A site that mixes hydrophobic side chains, charged groups and exposed loop backbone poses a problem of balance: a binder has to cover nonpolar surface while giving partners to the polar groups it takes away from water. Here the target was a bacterial transglycosylase SLT domain-containing protein, and the design was a three-helix minibinder of 73 residues. All structures, and all verdicts on whether binding rose, fell or held steady, came from computation rather than experiment.

Target sequence: MPISIIIFLASVAMSTPTALSTTTQLEHKSPQTLNQYVNEYFQETPVLADIAWCESRMRHIDASTGKVIRGTVDSDDTGIMQINTRYHGAEAEKLGLDIKTLSGNLEYAKYLYDKEGTKPWKSSKACWGHLASK

Starting binder sequence: DDDDEDEEIIEFFLVMFQDKVKKGNLNKSQIIELLKKEYNKMIKKGLSEKKIEKIIKLMINRSIEILIERQKQ

Predicted complex (target, then binder):
């Protein structure tokens, strides 16, 4: 099964770049980095962007493997906002949020922030508490 | 291989791809169509063929892992 999936996915991608590259203007307005994306996502709660920088340097995955990053001290800390799956996994699942995905990680972080403010990330306050957050 | 300043670009394409596949619950044929769109997007942005190939390979590997994970449910 996995082998057949690999064969089918790999071969087709090379065949037809032909087209028509039309709408470059829309792509010009899109974020081009994860840092830009996260700052736009948290534009109404900028302290969360500061927290993301401090917790993960705006990283969500290991680029060489595609695996979600984990905390070096506590390996249950997961992804760009370092959300601990041991404490939060069940509630995230009830909300339909996959913390291993970027969108699930960011959305769950916003949910936590709405409930508890910055308390879930107080261990990194030495870093983001110095940033000019709003 | 030693393009350290390019790691941010590789991560951005890969993470956004993974997010679309999981959030949309995309099936195999939908993933192939998304790969084609992402390939064209990378060409338009002027990424080198070496970098595009690396990103596509990673996207394919992650797609396979996601599909396998779905079967375990």
């Amino acid at each position: 099964m996995p082998i057949s999936i690999i064969i089918f996915l790999a071969s087709v991608a090379m065949s037809t770049p032909t087209a028509l590259s039309t709408t470059t203007q829309l792509e010009h307005k899109s974020p081009q980095t994860l840092n830009q994306y996260v700052n736009e996502y948290f534009q109404e709660t900028p302290v969360l962007a500061d927290i993301a920088w401090c917790e993960s340097r705006m990283r969500h995955i290991d680029a060489s493997t595609g695996k979600v990053i984990r905390g070096t001290v506590d390996s249950d800390d997961t992804g760009i906002m370092q959300i601990n799956t041991r404490y939060h996994g069940a509630e995230a699942e009830k909300l339909g949020l996959d913390i291993k995905t970027l969108s699930g990680n960011l959305e769950y972080a916003k949910y936590l922030y709405d409930k508890e403010g910055t308390k879930p990330w107080k261990s990194s306050k030495a870093c983001w508490g110095h940033l000019a957050s709003k | 291989d030693d393009d350290d300043e390019d790691e941010e670009i590789i991560e951005f394409f890969l993470v956004m791809f993974q997010d679309k596949v999981k959030k949309g619950n995309l099936n195999k044929s939908q993933i192939i169509e998304l790969l084609k769109k992402e390939y064209n997007k990378m060409i338009k942005k002027g990424l080198s063929e070496k970098k595009i190939e690396k990103i596509i390979k990673l996207m394919i590997n992650r797609s396979i892992e996601i599909l396998i994970e779905r079967q375990k449910q």

In the starting model, binder helix 1 lay against the target around Leu34, Ile61 and Ser103, while helices 2 and 3 met the target's hydrophobic N-terminal region. Each variant was made by mutating the baseline, meaning the best binder found up to that point.

L58K, in helix 3, was predicted to bind worse than the starting design. The binder's Leu58 had only grazed target Ala63 and Ser64. The variant could not be placed reliably on the target, and so light a contact did not explain why.

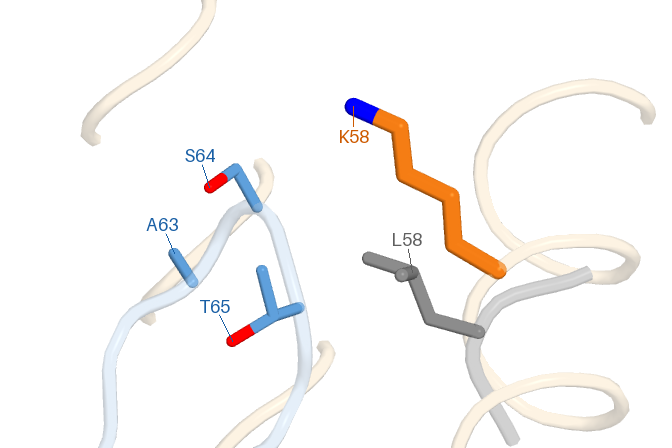
L58K laid onto the earlier pose near target Ala63, Ser64 and Thr65, with the old side chain gray, the new one orange and target residues blue. In every panel, a dashed line is a polar contact in that particular model; the text counts only contacts that most of the models share.

D19N+I60T+I64T was predicted to be damaging. In binder helix 1, Asp19 had hydrogen-bonded to the backbone of target Leu102 and Ser103 and to the Ser103 side chain. In helix 3, Ile60 had rested on target Leu9 and Ala10, and Ile64 on target Ile5 and Ile6. No dependable pose emerged. Neutralizing the carboxylate or making the two isoleucine positions smaller and more polar could each have contributed.

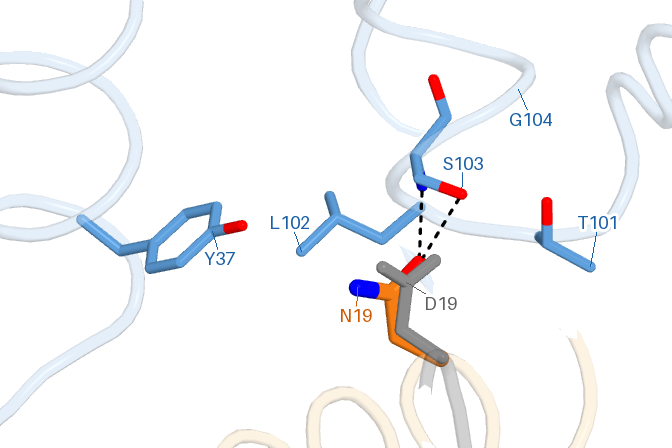
D19N beside target Thr101, Leu102 and Ser103.

F12L+Q18R+I60L was predicted to bind far worse. The binder's Phe12, in helix 1, had covered the target from Pro31 to Leu34, whereas Gln18 had only brushed target Ile61 and Gly66. Loss of the broad aromatic ring was a plausible cause, but Ile60 was reshaped too, and the new arrangement was uncertain.

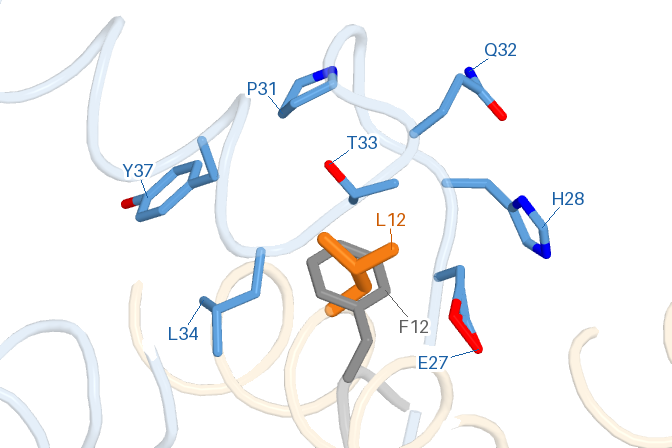
F12L against target Pro31, Gln32, Thr33 and Leu34.

For E11K+F12I+K22F, the prediction was severe damage. Binder Glu11 had formed a salt bridge with target Arg59 and hydrogen bonds to the backbone of His60 and Ile61, while binder Lys22 had paired with target Asp98. No reliable pose was found. A lysine facing Arg59 would be expected to repel it, although the other two mutations could have shared the blame.

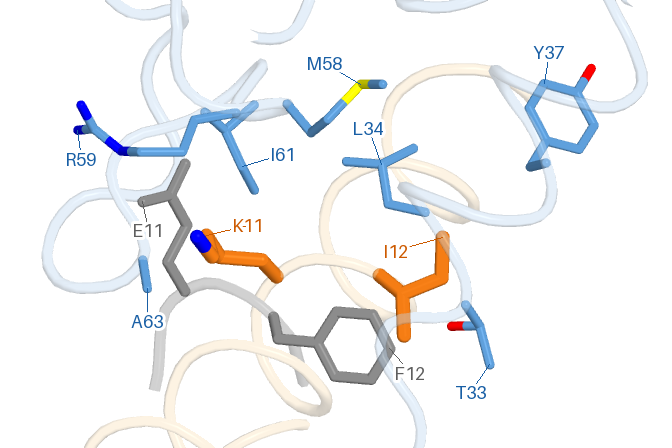
E11K+F12I near target Thr33, Leu34, Arg59 and Ile61.

L14P, in helix 1, was predicted to be tolerated, with no clear gain, and was not kept. Proline rested on target Ile61 as leucine had, although binder Glu11 lost its contact with target Leu34 and its hydrogen bond to the His60 backbone. Proline lacks an amide hydrogen and usually strains a helix, so this tolerance deserved caution.

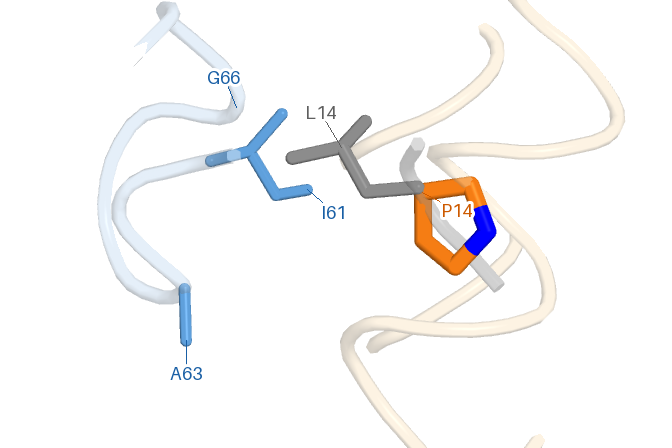
L14P beside target Ile61, Ala63 and Gly66.

K23I was predicted to be advantageous and became the baseline. Both side chains at this helix 1 position only skimmed target Ser103, but the binder shifted, and its Asp19 now lay against target Thr101 in place of Ser103. The benefit may have come from that repositioning, since the isoleucine itself touched so little.

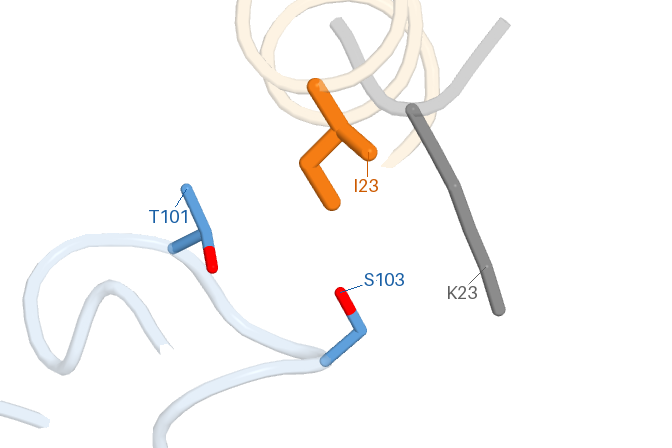
K23I near target Thr101 and Ser103.

L58K, repeated on the K23I baseline, was predicted to bind far worse. Once more the leucine had made only marginal contact with target Ala63 and Ser64, and the lysine variant had no trustworthy pose. The contacts left the size of the penalty unexplained.

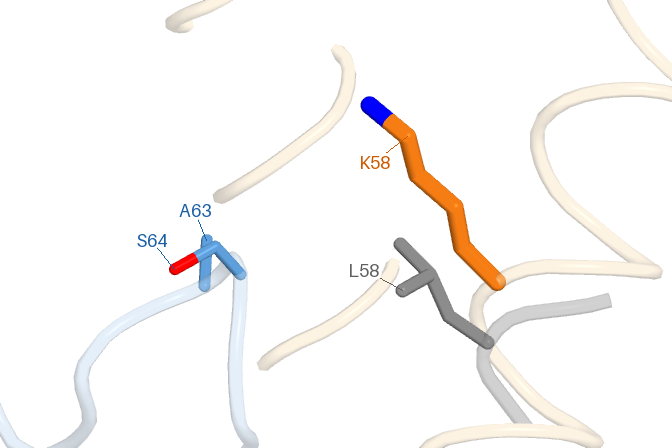
L58K laid onto the earlier pose beside target Ala63 and Ser64.

Q18L, in helix 1, was predicted to bind better and was carried forward with K23I. In the baseline, binder Gln18 had hydrogen-bonded to the backbone of target Gly66; leucine only grazed that residue, and the pose moved. An exposed hydrogen bond competes with water and may have been worth little here, though no new contact accounted for the gain.

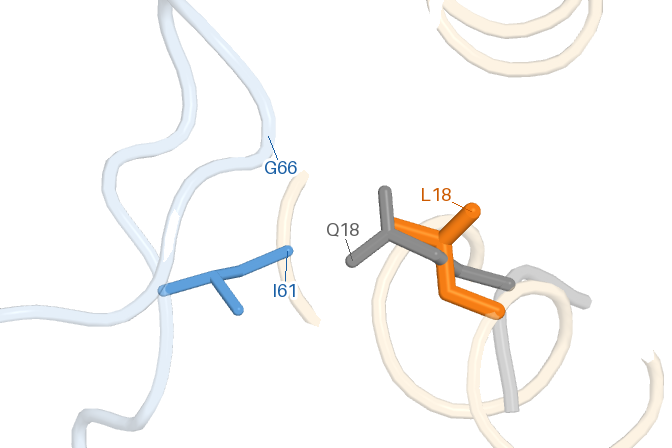
Q18L beside target Ile61 and Gly66.

V15I was predicted to be damaging. Val15, in binder helix 1, had nestled among target Leu34, His60, Ile61 and Leu102. Isoleucine lost the Leu34 contact, and in the shifted pose binder Glu11 gave up its hydrogen bonds to the target backbone. One extra methylene group seemed more than this space comfortably held.

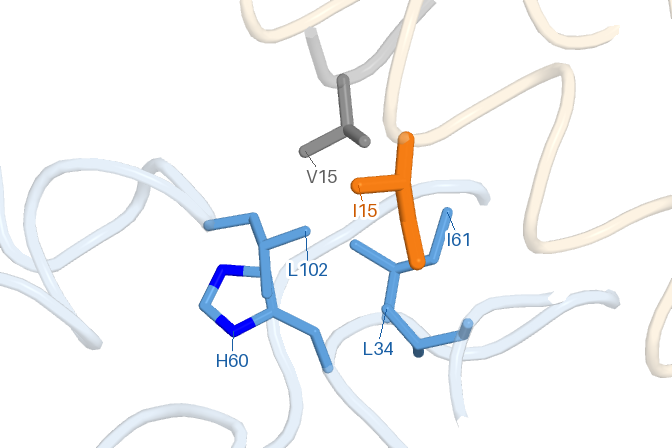
V15I among target Leu34, His60, Ile61 and Leu102.

D19E+K36L+R62K was predicted to bind worse. Binder Glu19 preserved the aspartate's contacts. In helix 2, Leu36 met target Ile7, where lysine had lain on Phe8 and Val12, and in helix 3, Lys62 lacked the arginine's hydrogen bond to the backbone of target Gly66. Binder Glu11 also lost its backbone hydrogen bonds as the pose changed, so no single mutation could be blamed.

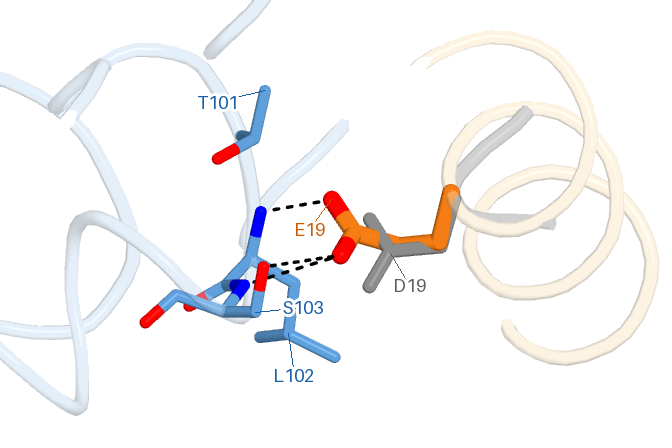
D19E near target Thr101, Leu102 and Ser103, with the old binder laid onto the new pose.

With L18M, binding was predicted to be far worse. Methionine made only glancing contact with target Ile61 and Gly66. The binder moved, its helix 2 gaining contacts with target Met1 and Met14 while its Phe12 lost target Pro31. The longer, more flexible side chain may have unsettled helix 1, but the local contacts explained little.

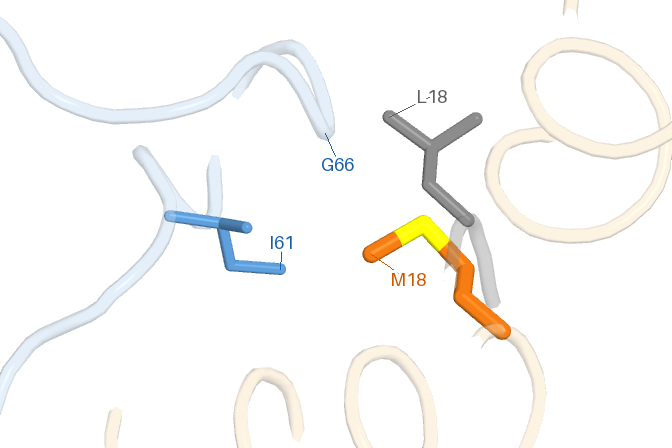
L18M next to target Ile61 and Gly66.

E11Y+D19I+I23Y was predicted to be severely damaging. It removed the binder carboxylates that had engaged target Arg59 and the backbone around His60 and Leu102, and it put a bulky ring where binder Ile23 had come to rest on target Thr101. No credible pose remained. Isoleucine's side chain cannot accept hydrogen bonds and tyrosine is normally uncharged, so lost polar pairing was a likely contributor.

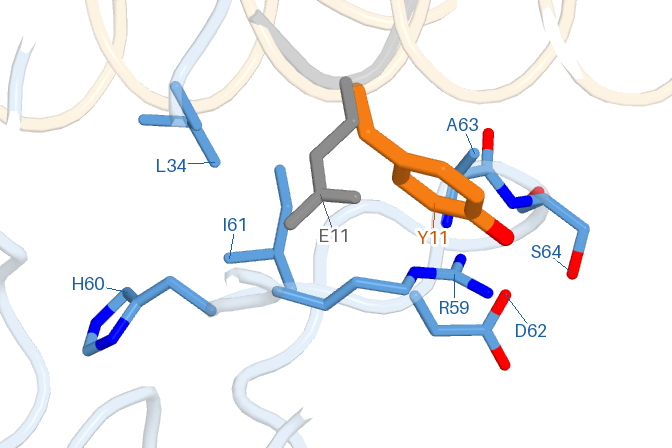
E11Y laid onto the earlier pose near target Leu34, Arg59, His60 and Ile61.

L58K, now made on the Q18L+K23I baseline, was predicted to be tolerated but was not kept. Leucine had leaned on target Thr65, whereas lysine hydrogen-bonded to the backbone of target Ala63 and Ser64. The pose shifted and binder Glu65 lost its salt bridge to target Lys67, perhaps cancelling the gain. The effect of this mutation thus appeared to depend on the surrounding design.

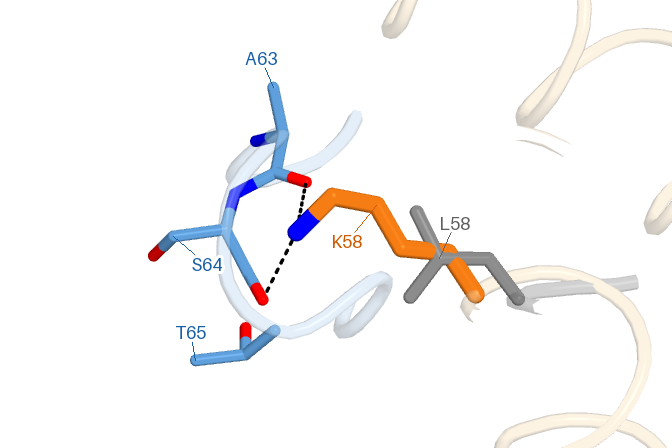
L58K beside target Ala63, Ser64 and Thr65.

F12L+Y39A+L58Y was predicted to bind far worse. Tyr39, in binder helix 2, had held no stable contact, while Leu58 had touched target Thr65 and Phe12 had spanned target Pro31 to Leu34. The variant could not be positioned with confidence. Replacing Phe12 had again accompanied a large loss, which suggested that the ring mattered, although its effect was not isolated.

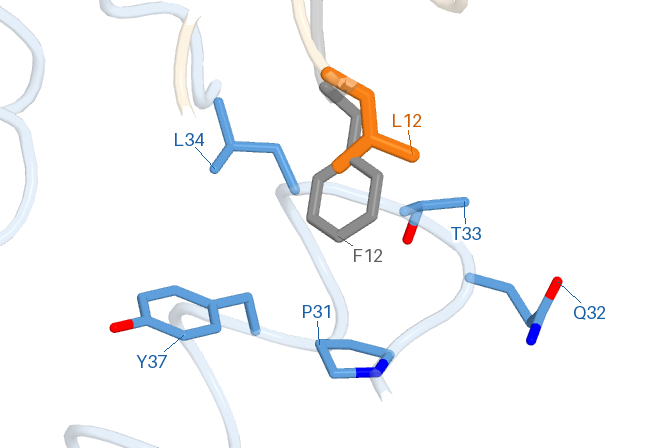
F12L facing target Pro31 to Leu34 and Tyr37.

E8K+Y39R+I60A was predicted to be strongly advantageous, and all three mutations joined the baseline. In binder helix 1, Lys8 only brushed target Thr33, on which glutamate had rested. Binder Arg39 grazed target Val12, and Ala60 settled against target Phe8, where the baseline's Ile60 had lacked a steady partner. In the new pose, binder Phe12 reached target Tyr37, while Glu11 lost its hydrogen bonds to the target backbone. The small alanine may have let the target's N-terminal helix approach more closely, but the credit belonged to the combination.

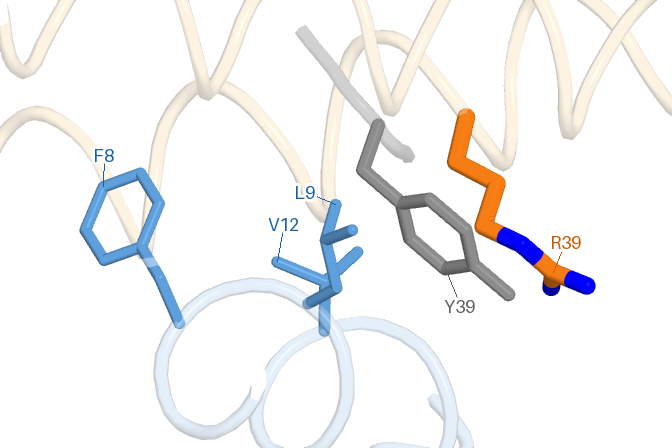
Y39R near target Phe8, Leu9 and Val12.

E11T was predicted to be severely damaging. Binder Glu11 had retained its salt bridge to target Arg59, whereas the short, neutral threonine merely skimmed target Ile61 and Ala63. A new contact between binder Ile64 and target Phe8 did not compensate. As a single mutation, this gave more direct evidence that the charge pair mattered.

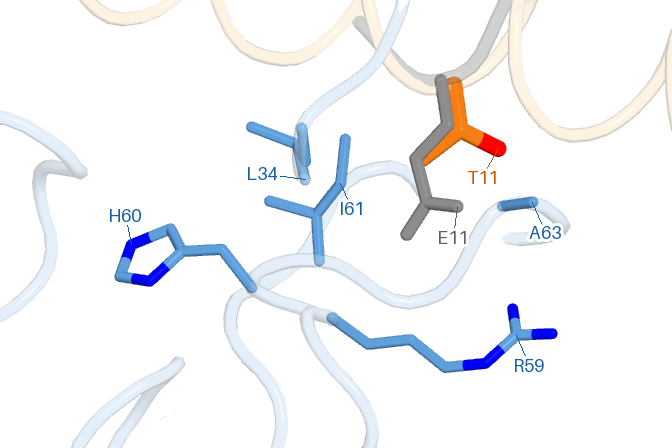
E11T near target Arg59, Ile61 and Ala63.

V15A+K28I+L58R was predicted to bind far worse. Of the target residues around binder Val15, alanine reached only Leu102. Ile28, in binder helix 2, scarcely met target Leu9, and Arg58 traded contact with target Thr65 and Gly66 for a light touch on Ala63. The shift also brought binder Glu11 near the like charge of target Asp62. An underfilled hydrophobic patch was one reasonable explanation among several.

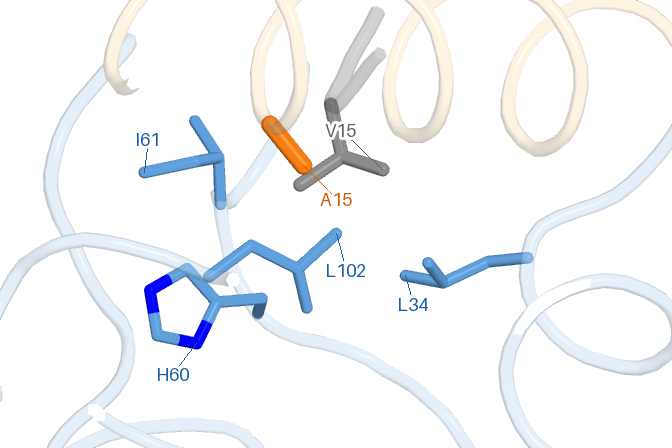
V15A among target Leu34, His60, Ile61 and Leu102.

For A60V, the prediction was far worse binding. Valine met target Leu9 instead of Phe8, the pose moved, and binder Phe12 lost target Tyr37. Binder Glu11 regained a hydrogen bond to the backbone of target His60, to no avail. The result suggested that this arrangement of helices left little room for a branched side chain at position 60.

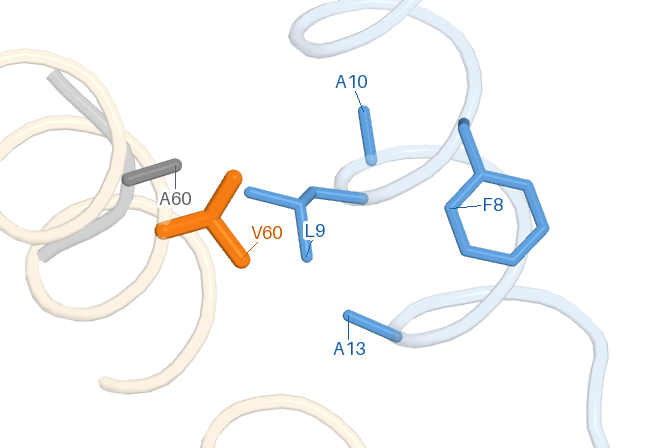
A60V beside target Phe8, Leu9, Ala10 and Ala13.

The best design overall carried E8K+Q18L+K23I+Y39R+I60A. It was predicted to bind far better than the starting design, and its interface was modelled with confidence.

Final binder sequence: DDDDEDEKIIEFFLVMFLDKVKIGNLNKSQIIELLKKERNKMIKKGLSEKKIEKIIKLMANRSIEILIERQKQ

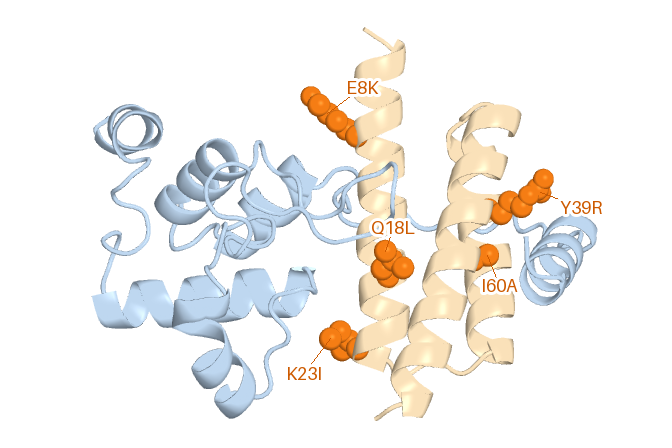
The whole final complex, with the target pale blue, the binder pale orange and the side chains that differ from the start as orange spheres.

Taken together, the predictions favored an interface carried by binder helix 1. They favored glutamate at position 11 to pair with target Arg59, and valine at 15 to fit among target Leu34, His60, Ile61 and Leu102. Phenylalanine at 12, across target Pro31 to Leu34 and Tyr37, and aspartate at 19, facing the backbone of target Leu102 and Ser103, also appeared worth keeping, although that evidence came only from combined mutations. Leucine at 18 and isoleucine at 23 suited the surface near target Ile61 and Thr101, respectively.

On the other helices, the predictions favored a small alanine at binder position 60, which joined the binder's Ile31, Ile32 and Leu35 around target Phe8. Binder Lys8 and Arg39 were supported only in combination with that alanine. The changes to avoid, by these predictions, were removing the negative charge at 11, resizing the side chain at 15, placing methionine at 18 and adding bulk at 60, while a positive charge at 58 was at best tolerated.